# Designing a minibinder against an Aquabacter DUF6968 protein

The target is a DUF6968 domain-containing protein from an unclassified Aquabacter, possibly a single domain of it. All structures and outcomes here are computed, not measured.

Target sequence: MLVLTHHLYLKTRKGERAFDIRVFQPVQLQVPVGTAWSCRYEIDWPDGPVKSEGFGFDALQALMSALKMVGAEIYSTTYHREGRLRAYETEEGYGFPVASSLQDLLVGVDAI

Starting design, a 72-residue minibinder: NNEFSDSDFFELGLYLLYEKIKKYPDSKLKKKIIKKFKSVEKEFLSGKGSALDLFVVAFVSVRQIIEKFKKQ

Predicted complex (target, then binder):
Amino acid sequence: MLVLTHHLYLKTRKGERAFDIRVFQPVQLQVPVGTAWSCRYEIDWPDGPVKSEGFGFDALQALMSALKMVGAEIYSTTYHREGRLRAYETEEGYGFPVASSLQDLLVGVDAI
Amino acid sequence: NNEFSDSDFFELGLYLLYEKIKKYPDSKLKKKIIKKFKSVEKEFLSGKGSALDLFVVAFVSVRQIIEKFKKQ
């Protein structure tokens, strides 16, 4: 089940192109150590969709993992590096939590 | 998740990364992903972050590595 949709905008020569980030309800999965959880996400990048999942030992941890993976996906793109992405009209940043190893890369509202 | 330690999550992360790559027989792909595993292990043992944060970055990196190999 879809839990949230977040919009990003890519600057192009013709203006801005909106695309979606979708995060889905965490679900259980069985692993050798017992029950784990997975949380799917999708990013409709203009140059091709990305689908993946975060993992954890409960629903909250799996959700947090997925949200942080989305943050890592965004900050690793050439779109971000070239300053072509935005989420908000007047603020930099995208609204996703980001892993501590990436903190030096954060901009705007993502930088606390 | 107060019942599970960072070591428990580290083991889960390694298991899941292995499951993602065992489908791909290409030794060059596996070598690149194994290098990522070793990097994550080194950072974890040095206390550079939680297992969750380290495996978040690793999972994204592995997905990107696999995607690039699929396009070749």
């Amino acid at each position: 089940m879809l839990v949230l949709t977040h919009h990003l905008y890519l600057k192009t020569r013709k203006g801005e192109r909106a695309f979606d980030i979708r995060v889905f309800q965490p679900v259980q999965l069985q692993v050798p150590v017992g029950t784990a959880w997975s949380c799917r996400y999708e990013i409709d990048w203009p140059d091709g969709p990305v689908k993946s999942e975060g993992f954890g030992f409960d629903a909250l941890q799996a959700l947090m993992s997925a949200l942080k993976m989305v943050g890592a996906e965004i900050y690793s793109t050439t779109y971000h590096r070239e300053g072509r992405l935005r989420a908000y009209e007047t603020e930099e940043g995208y609204g996703f939590p980001v892993a501590s190893s990436l903190q030096d890369l954060l901009v705007g509202v993502d930088a606390i | 998740n107060n019942e599970f330690s960072d070591s428990d999550f580290f083991e889960l992360g390694l298991y899941l990364l292995y499951e993602k790559i065992k489908k791909y027989p290409d030794s060059k792909l596996k070598k690149k992903i194994i290098k990522k595993f070793k990097s994550v292990e080194k950072e974890f043992l040095s206390g550079k972050g939680s297992a969750l944060d380290l495996f978040v970055v690793a999972f994204v990196s592995v997905r990107q590595i696999i995607e690039k190999f699929k396009k070749q």

The binder's first helix lies across target strands and loops, with Phe9, Leu12, Tyr15 and Leu16 facing a nonpolar patch that includes target Val31, Ala36, Phe55 and Phe57. Its third helix rests Val56, Phe59 and Val60 around target Met69, while Asp53 and Arg63 form salt bridges with target Lys68 and Glu73. Each round swaps binder residues in the incumbent, the best design so far, and is judged against it.

1. What happens on changing lysine 48 to methionine and phenylalanine 59 to tyrosine? Lys48 sits in a loop off the interface, while Phe59 touches target Phe55 and Met69. Result: Predicted affinity decreases. Met48 makes no contact, and Tyr59 keeps the same partners. A hydroxyl may suit this nonpolar spot poorly, though neither swap is tested alone.

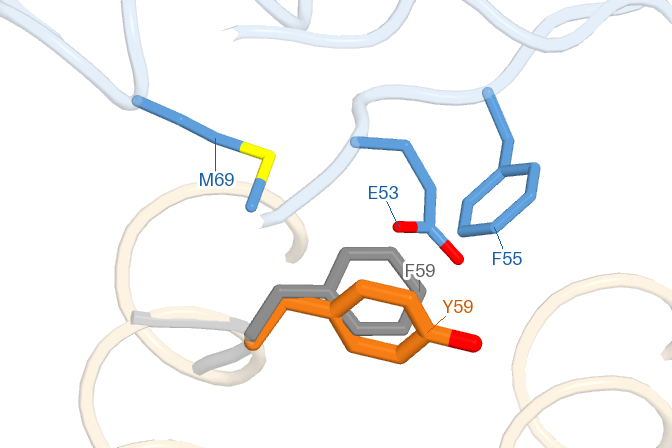
Phenylalanine 59 to tyrosine near target Glu53, Phe55 and Met69, with the old side chain gray, the new one orange and target residues blue. Each close-up shows one of several predicted models, with close polar atoms joined by dashes; the text goes by what most predictions agree on, which may be fewer bonds.

2. How do phenylalanine 9 to leucine and leucine 16 to phenylalanine fare? Phe9 meets target Phe55, Phe57 and Gln61, and Leu16 meets only target Phe55. Result: The predicted effect is positive, and this becomes the incumbent. Leu9 gives up target Phe55, while Phe16 adds target Leu29, Val31 and Ala36. Together they may fit the first helix better to the nonpolar patch.

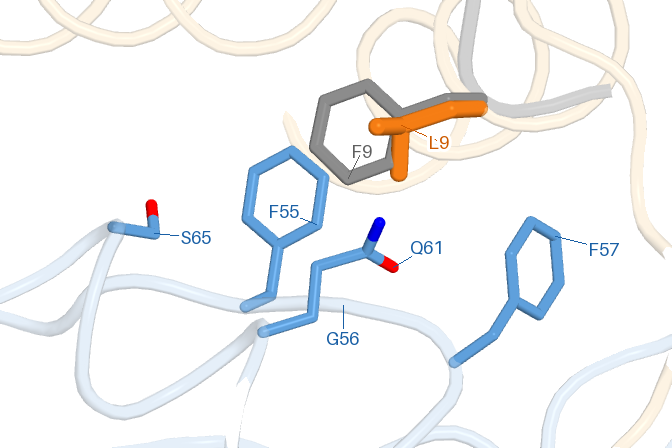
Phenylalanine 9 to leucine beside target Phe55, Phe57 and Gln61.

3. What about glycine 13 to arginine with aspartate 53 to glutamate? Gly13 grazes target Phe55. Asp53 pairs with target Lys68, touches Ala99 and hydrogen-bonds to the backbone and side chain of Ser100. Result: Predicted affinity decreases sharply. The complex cannot be modelled reliably, so the new contacts are unknown. Arginine may crowd the space glycine leaves, and glutamate may overreach its partners.

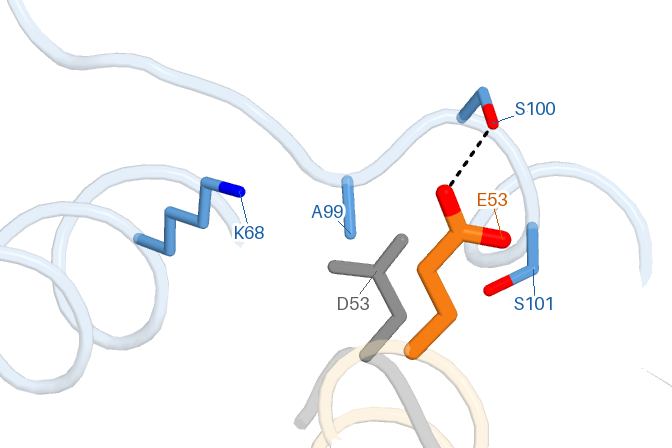
Aspartate 53 to glutamate near target Lys68, Ala99 and Ser100.

4. What follows from phenylalanine 4 to methionine and phenylalanine 59 to glutamine? Phe4, in the opening loop, touches target Phe57, and Phe59 lies against target Phe55 and Met69. Result: The predicted effect is negative. Met4 adds target Gln61, and Gln59 retains both neighbours. As in round 1, a polar group at 59 is a plausible but unproven cause.

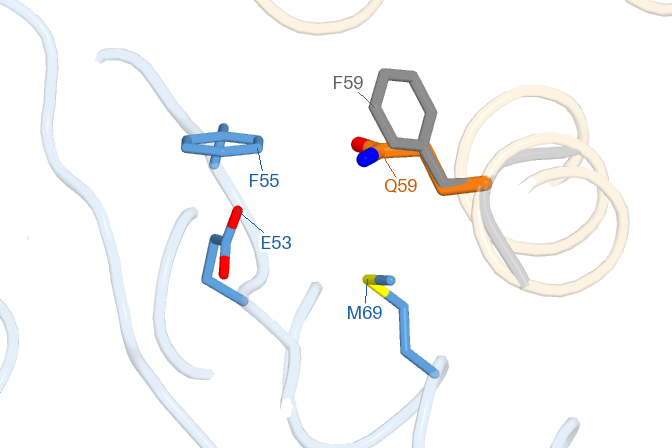
Phenylalanine 59 to glutamine beside target Glu53, Phe55 and Met69.

5. How does the binder respond to phenylalanine 4 to leucine and phenylalanine 55 to glutamine? Phe4 touches target Phe57, and the binder's Phe55, in the third helix, meets the target's own Phe55. Result: Predicted affinity decreases. Leu4 keeps its partner, but Gln55 has none, and binder Leu52 loses target Lys68. Glutamine may remove nonpolar support beside the interface.

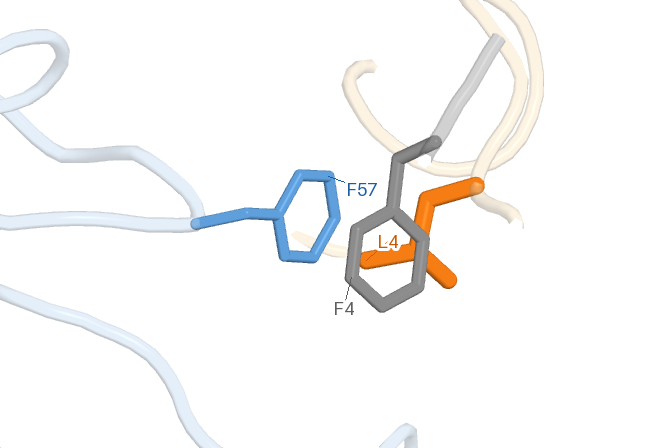
Phenylalanine 4 to leucine next to target Phe57.

6. What do leucine 12 to valine and arginine 63 to isoleucine do? Leu12 nestles among target Ala36, Phe55, Gly56 and Phe57. Arg63 touches target Val50 and pairs with Glu73. Result: The predicted effect is strongly negative. Val12 reaches only the phenylalanines, and Ile63 touches target Glu73 without a salt bridge. Poorer filling and lost charge pairing probably outweigh new contacts elsewhere, including a bridge from binder Lys71 to target Asp47.

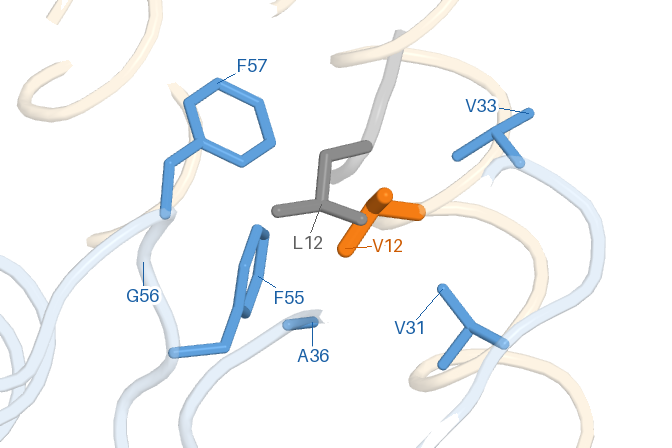
Leucine 12 to valine among target Ala36, Phe55, Gly56 and Phe57.

7. What comes of proline 25 to threonine, leucine 52 to glutamine, phenylalanine 59 to methionine and glutamate 67 to serine? Pro25 and Glu67 have no lasting target partners. Leu52 touches target Lys68, and Phe59 touches target Phe55 and Met69. Result: Predicted affinity increases, and all four swaps carry forward. Gln52 hydrogen-bonds to target Ser65, Lys68 and the Gln61 backbone. Met59 stays against target Met69, while Thr25 and Ser67 remain free. The hydrogen bonds may help, but no swap can be credited individually.

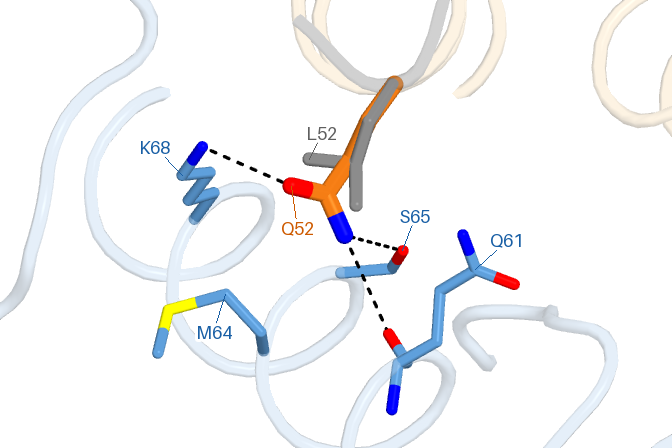
Leucine 52 to glutamine beside target Gln61, Met64, Ser65 and Lys68.

8. What is the effect of phenylalanine 16 to isoleucine and glutamine 64 to arginine? Phe16 spans target Leu29, Val31, Ala36 and Phe55, and Gln64 hydrogen-bonds to target Ser76. Result: Predicted affinity is essentially unchanged, so the incumbent stays. Ile16 keeps only target Phe55, and Arg64 just brushes Ser76. Binder Leu12 and Met59 pick up target Val31 and Phe55 respectively, perhaps compensating.

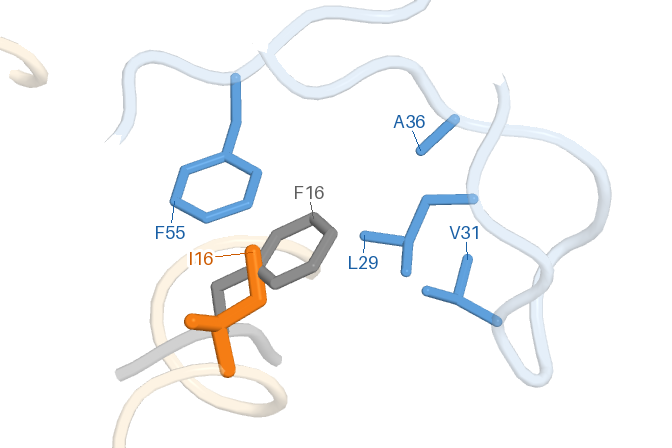
Phenylalanine 16 to isoleucine near target Leu29, Val31, Ala36 and Phe55.

9. What about serine 7 to lysine and phenylalanine 55 to isoleucine? In the incumbent, neither residue holds a stable contact with the target. Result: The predicted effect is positive, making this the new incumbent. Neither replacement touches the target, though binder Met59 regains target Phe55. The contacts explain little, but isoleucine may help seat its neighbours while remaining nonpolar.

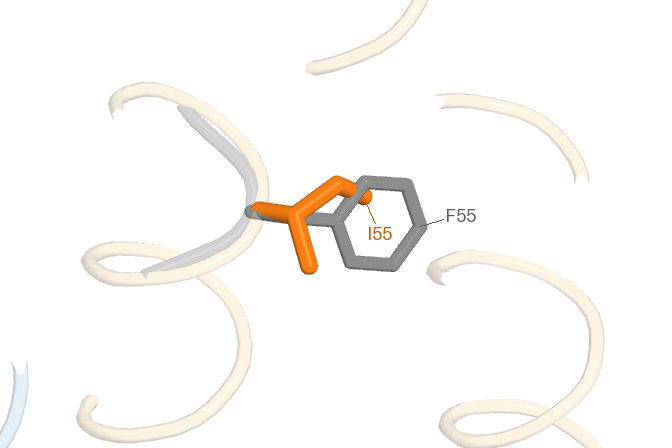
Phenylalanine 55 to isoleucine, with no target residue close enough to draw.

10. What happens with phenylalanine 4 to glutamate, leucine 12 to glutamate, lysine 20 to glutamate and aspartate 53 to glutamine? Phe4 touches target Phe57, and Leu12 meets target Val31, Ala36, Gly56 and Phe57. Lys20 pairs with target Glu53, and Asp53 engages target Lys68, Ala99 and Ser100. Result: Predicted affinity decreases greatly. No trustworthy binding arrangement emerges. Likely causes include charge in the nonpolar patch, repulsion from target Glu53 and loss of the bridge to Lys68.

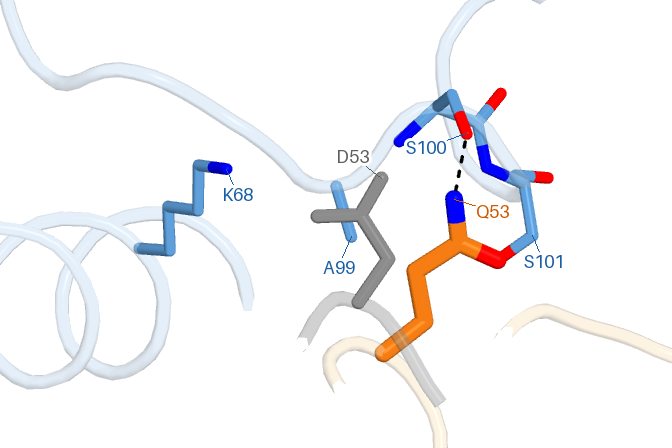
Aspartate 53 to glutamine near target Lys68, Ala99 and Ser100.

11. How does leucine 12 to valine fare alongside arginine 63 to glutamate? Leu12 sits in the nonpolar patch, and Arg63 meets target Val50 and Glu73. Result: There is a large negative predicted effect. Val12 loses target Val31 and Gly56 while gaining Phe55, and binder Phe16 slips off target Val31 and Ala36. Glu63 hydrogen-bonds to target Ser52, which probably cannot offset replacing a salt bridge with like charges.

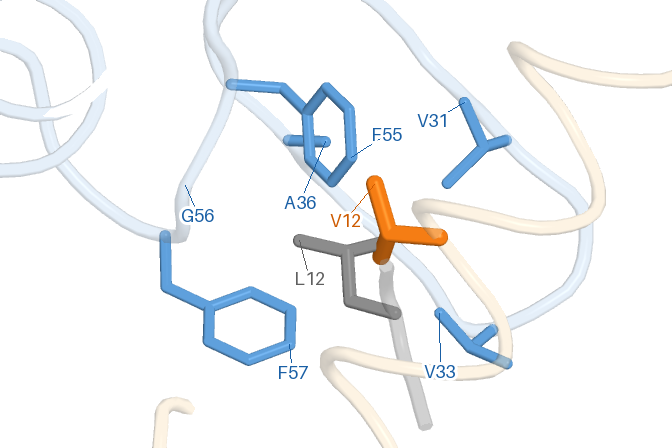
Leucine 12 to valine near target Val31, Ala36, Phe55 and Phe57.

12. What do lysine 22 to glutamate and valine 40 to alanine bring? They lie in the first and second helices, neither engaging the target. Result: The predicted effect is neutral, and the incumbent remains. Both positions stay off the interface. Contacts shift elsewhere, with binder Phe16 trading target Val31 and Ala36 for Ser38, which suggests that such movement alone need not be costly.

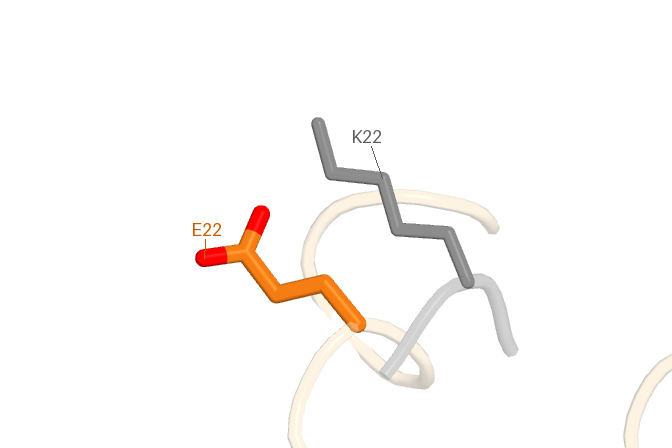
Lysine 22 to glutamate, with no target residue within drawing range.

13. What follows from leucine 12 to isoleucine and valine 60 to alanine? Leu12 meets target Val31, Ala36, Gly56 and Phe57, and Val60 meets target Met69, Ala72 and Glu73. Result: Predicted affinity decreases steeply. Ile12 exchanges target Val31 and Gly56 for Val33 and Phe55, while Ala60 only skims target Ala72. Isoleucine's different branching may fit poorly, and alanine probably leaves a gap.

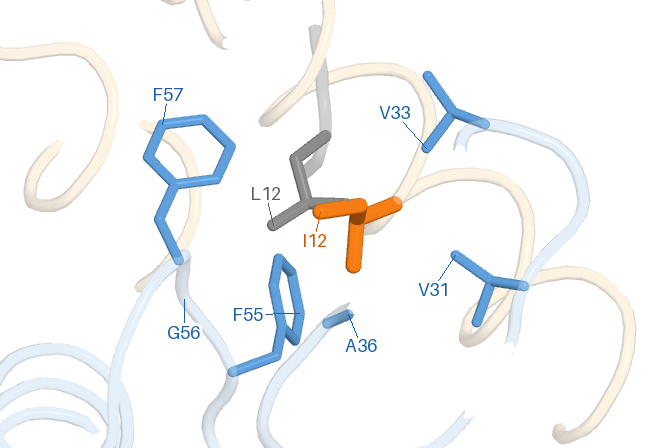
Leucine 12 to isoleucine among target Val31, Val33, Ala36, Phe55 and Phe57.

14. What about phenylalanine 4 to lysine and phenylalanine 16 to leucine? Phe4 touches target Phe57, and Phe16 covers target Leu29, Val31, Ala36 and Phe55. Result: Predicted affinity holds about level, and the swaps are not kept. Lys4 still meets target Phe57, presumably through its carbon chain, and Leu16 keeps only target Phe55. Neither ring appears essential, so the gain in round 2 cannot simply be assigned to Phe16.

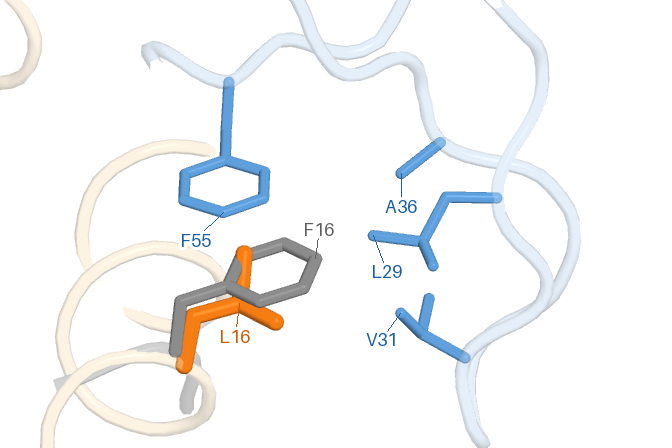
Phenylalanine 16 to leucine near target Leu29, Val31, Ala36 and Phe55.

15. How do glutamine 52 to methionine and valine 56 to alanine perform? Gln52 hydrogen-bonds to target Gln61, Ser65 and Lys68 and touches Met64. Val56 rests against target Ser65, Lys68 and Met69. Result: The predicted effect is negligible, leaving the incumbent in place. Met52 touches the same residues without hydrogen bonds, and Ala56 loses target Ser65. Close packing by methionine may substitute for glutamine's polar contacts.

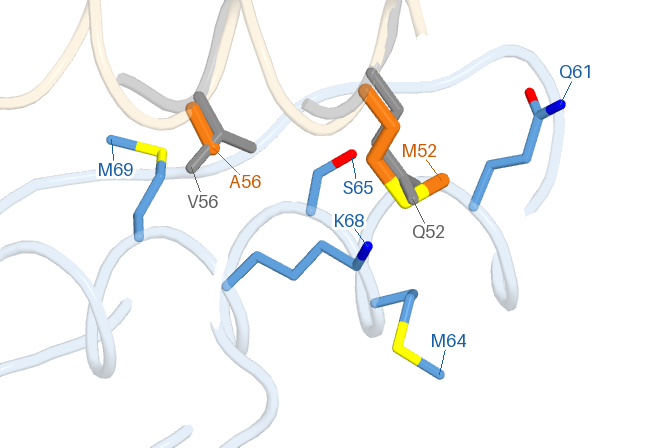
Glutamine 52 to methionine and valine 56 to alanine beside target Gln61, Met64, Ser65, Lys68 and Met69.

16. What comes of aspartate 8 to asparagine and aspartate 53 to glutamate? Asp8 touches target Phe57, and Asp53 engages target Lys68, Ala99 and Ser100. Result: The predicted effect is negative. Asn8 keeps its contact. Glu53 retains the salt bridge and backbone bond but loses the bond to target Ser100's side chain, and binder Gln52 loses some contacts. The longer acid may strain this network. The milder decline suggests that Arg13 contributed in round 3.

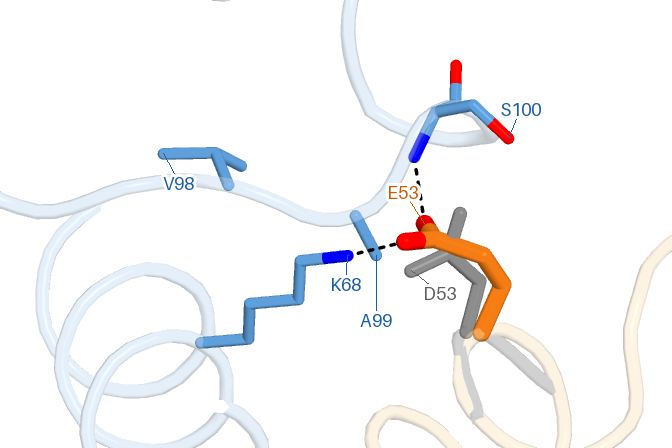
Aspartate 53 to glutamate near target Lys68, Val98, Ala99 and Ser100.

17. What happens with leucine 12 to methionine and valine 56 to proline? Leu12 meets target Val31, Ala36, Gly56 and Phe57, and Val56 meets target Ser65, Lys68 and Met69. Result: Predicted affinity decreases substantially. Met12 trades target Val31 for Phe55, and Pro56 loses target Ser65. Binder Tyr15 leaves target Pro32, and Gln52 loses its hydrogen bond to target Lys68. Proline probably distorts the third helix, though methionine may also fit poorly.

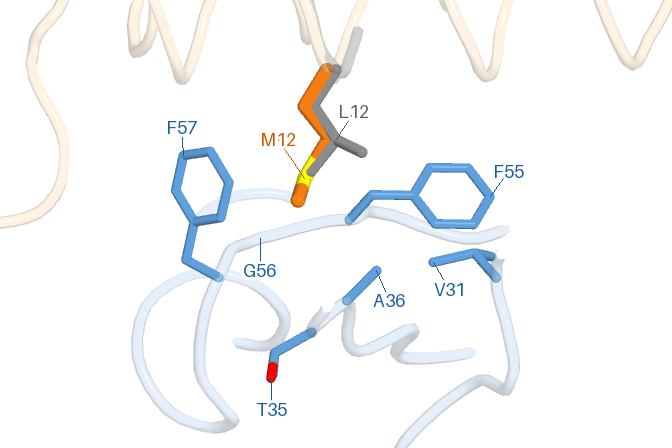
Leucine 12 to methionine among target Val31, Ala36, Phe55, Gly56 and Phe57.

The best design overall is the incumbent from round 9, which carries the swaps of rounds 2, 7 and 9. Its modelled interface is confident, and its predicted affinity is far above that of the starting design.

Final sequence: NNEFSDKDLFELGLYFLYEKIKKYTDSKLKKKIIKKFKSVEKEFLSGKGSAQDLIVVAMVSVRQIISKFKKQ

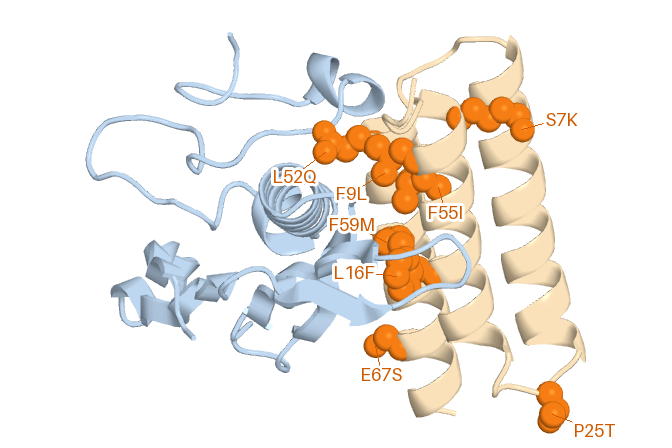
The final complex, with the target pale blue, the binder pale orange and side chains that differ from the start as orange spheres.

What does this target want from a binder? The predictions favor nonpolar side chains from the first helix over target Val31, Ala36, Phe55 and Phe57, with leucine at binder position 12 and Leu9 and Tyr15 alongside. Every replacement of Leu12 accompanies a large predicted loss, although always with another swap. Binder position 16 accepts phenylalanine, leucine or isoleucine, and position 4 tolerates lysine.

On the third helix, the predictions favor Val60 and a nonpolar residue such as Met59 against target Met69, with a nonpolar residue at 55 nearby. Position 52 takes glutamine, or methionine when paired with Ala56. Complementary charges border this surface: binder Asp53 for target Lys68 and Ser100, Arg63 for target Glu73, and Lys20 for target Glu53. With the caution that swaps come in groups, the predictions argue against removing those charges, lengthening Asp53, shrinking Val60, adding bulk at Gly13, placing polar groups at 12, 55 or 59, or putting proline in the third helix.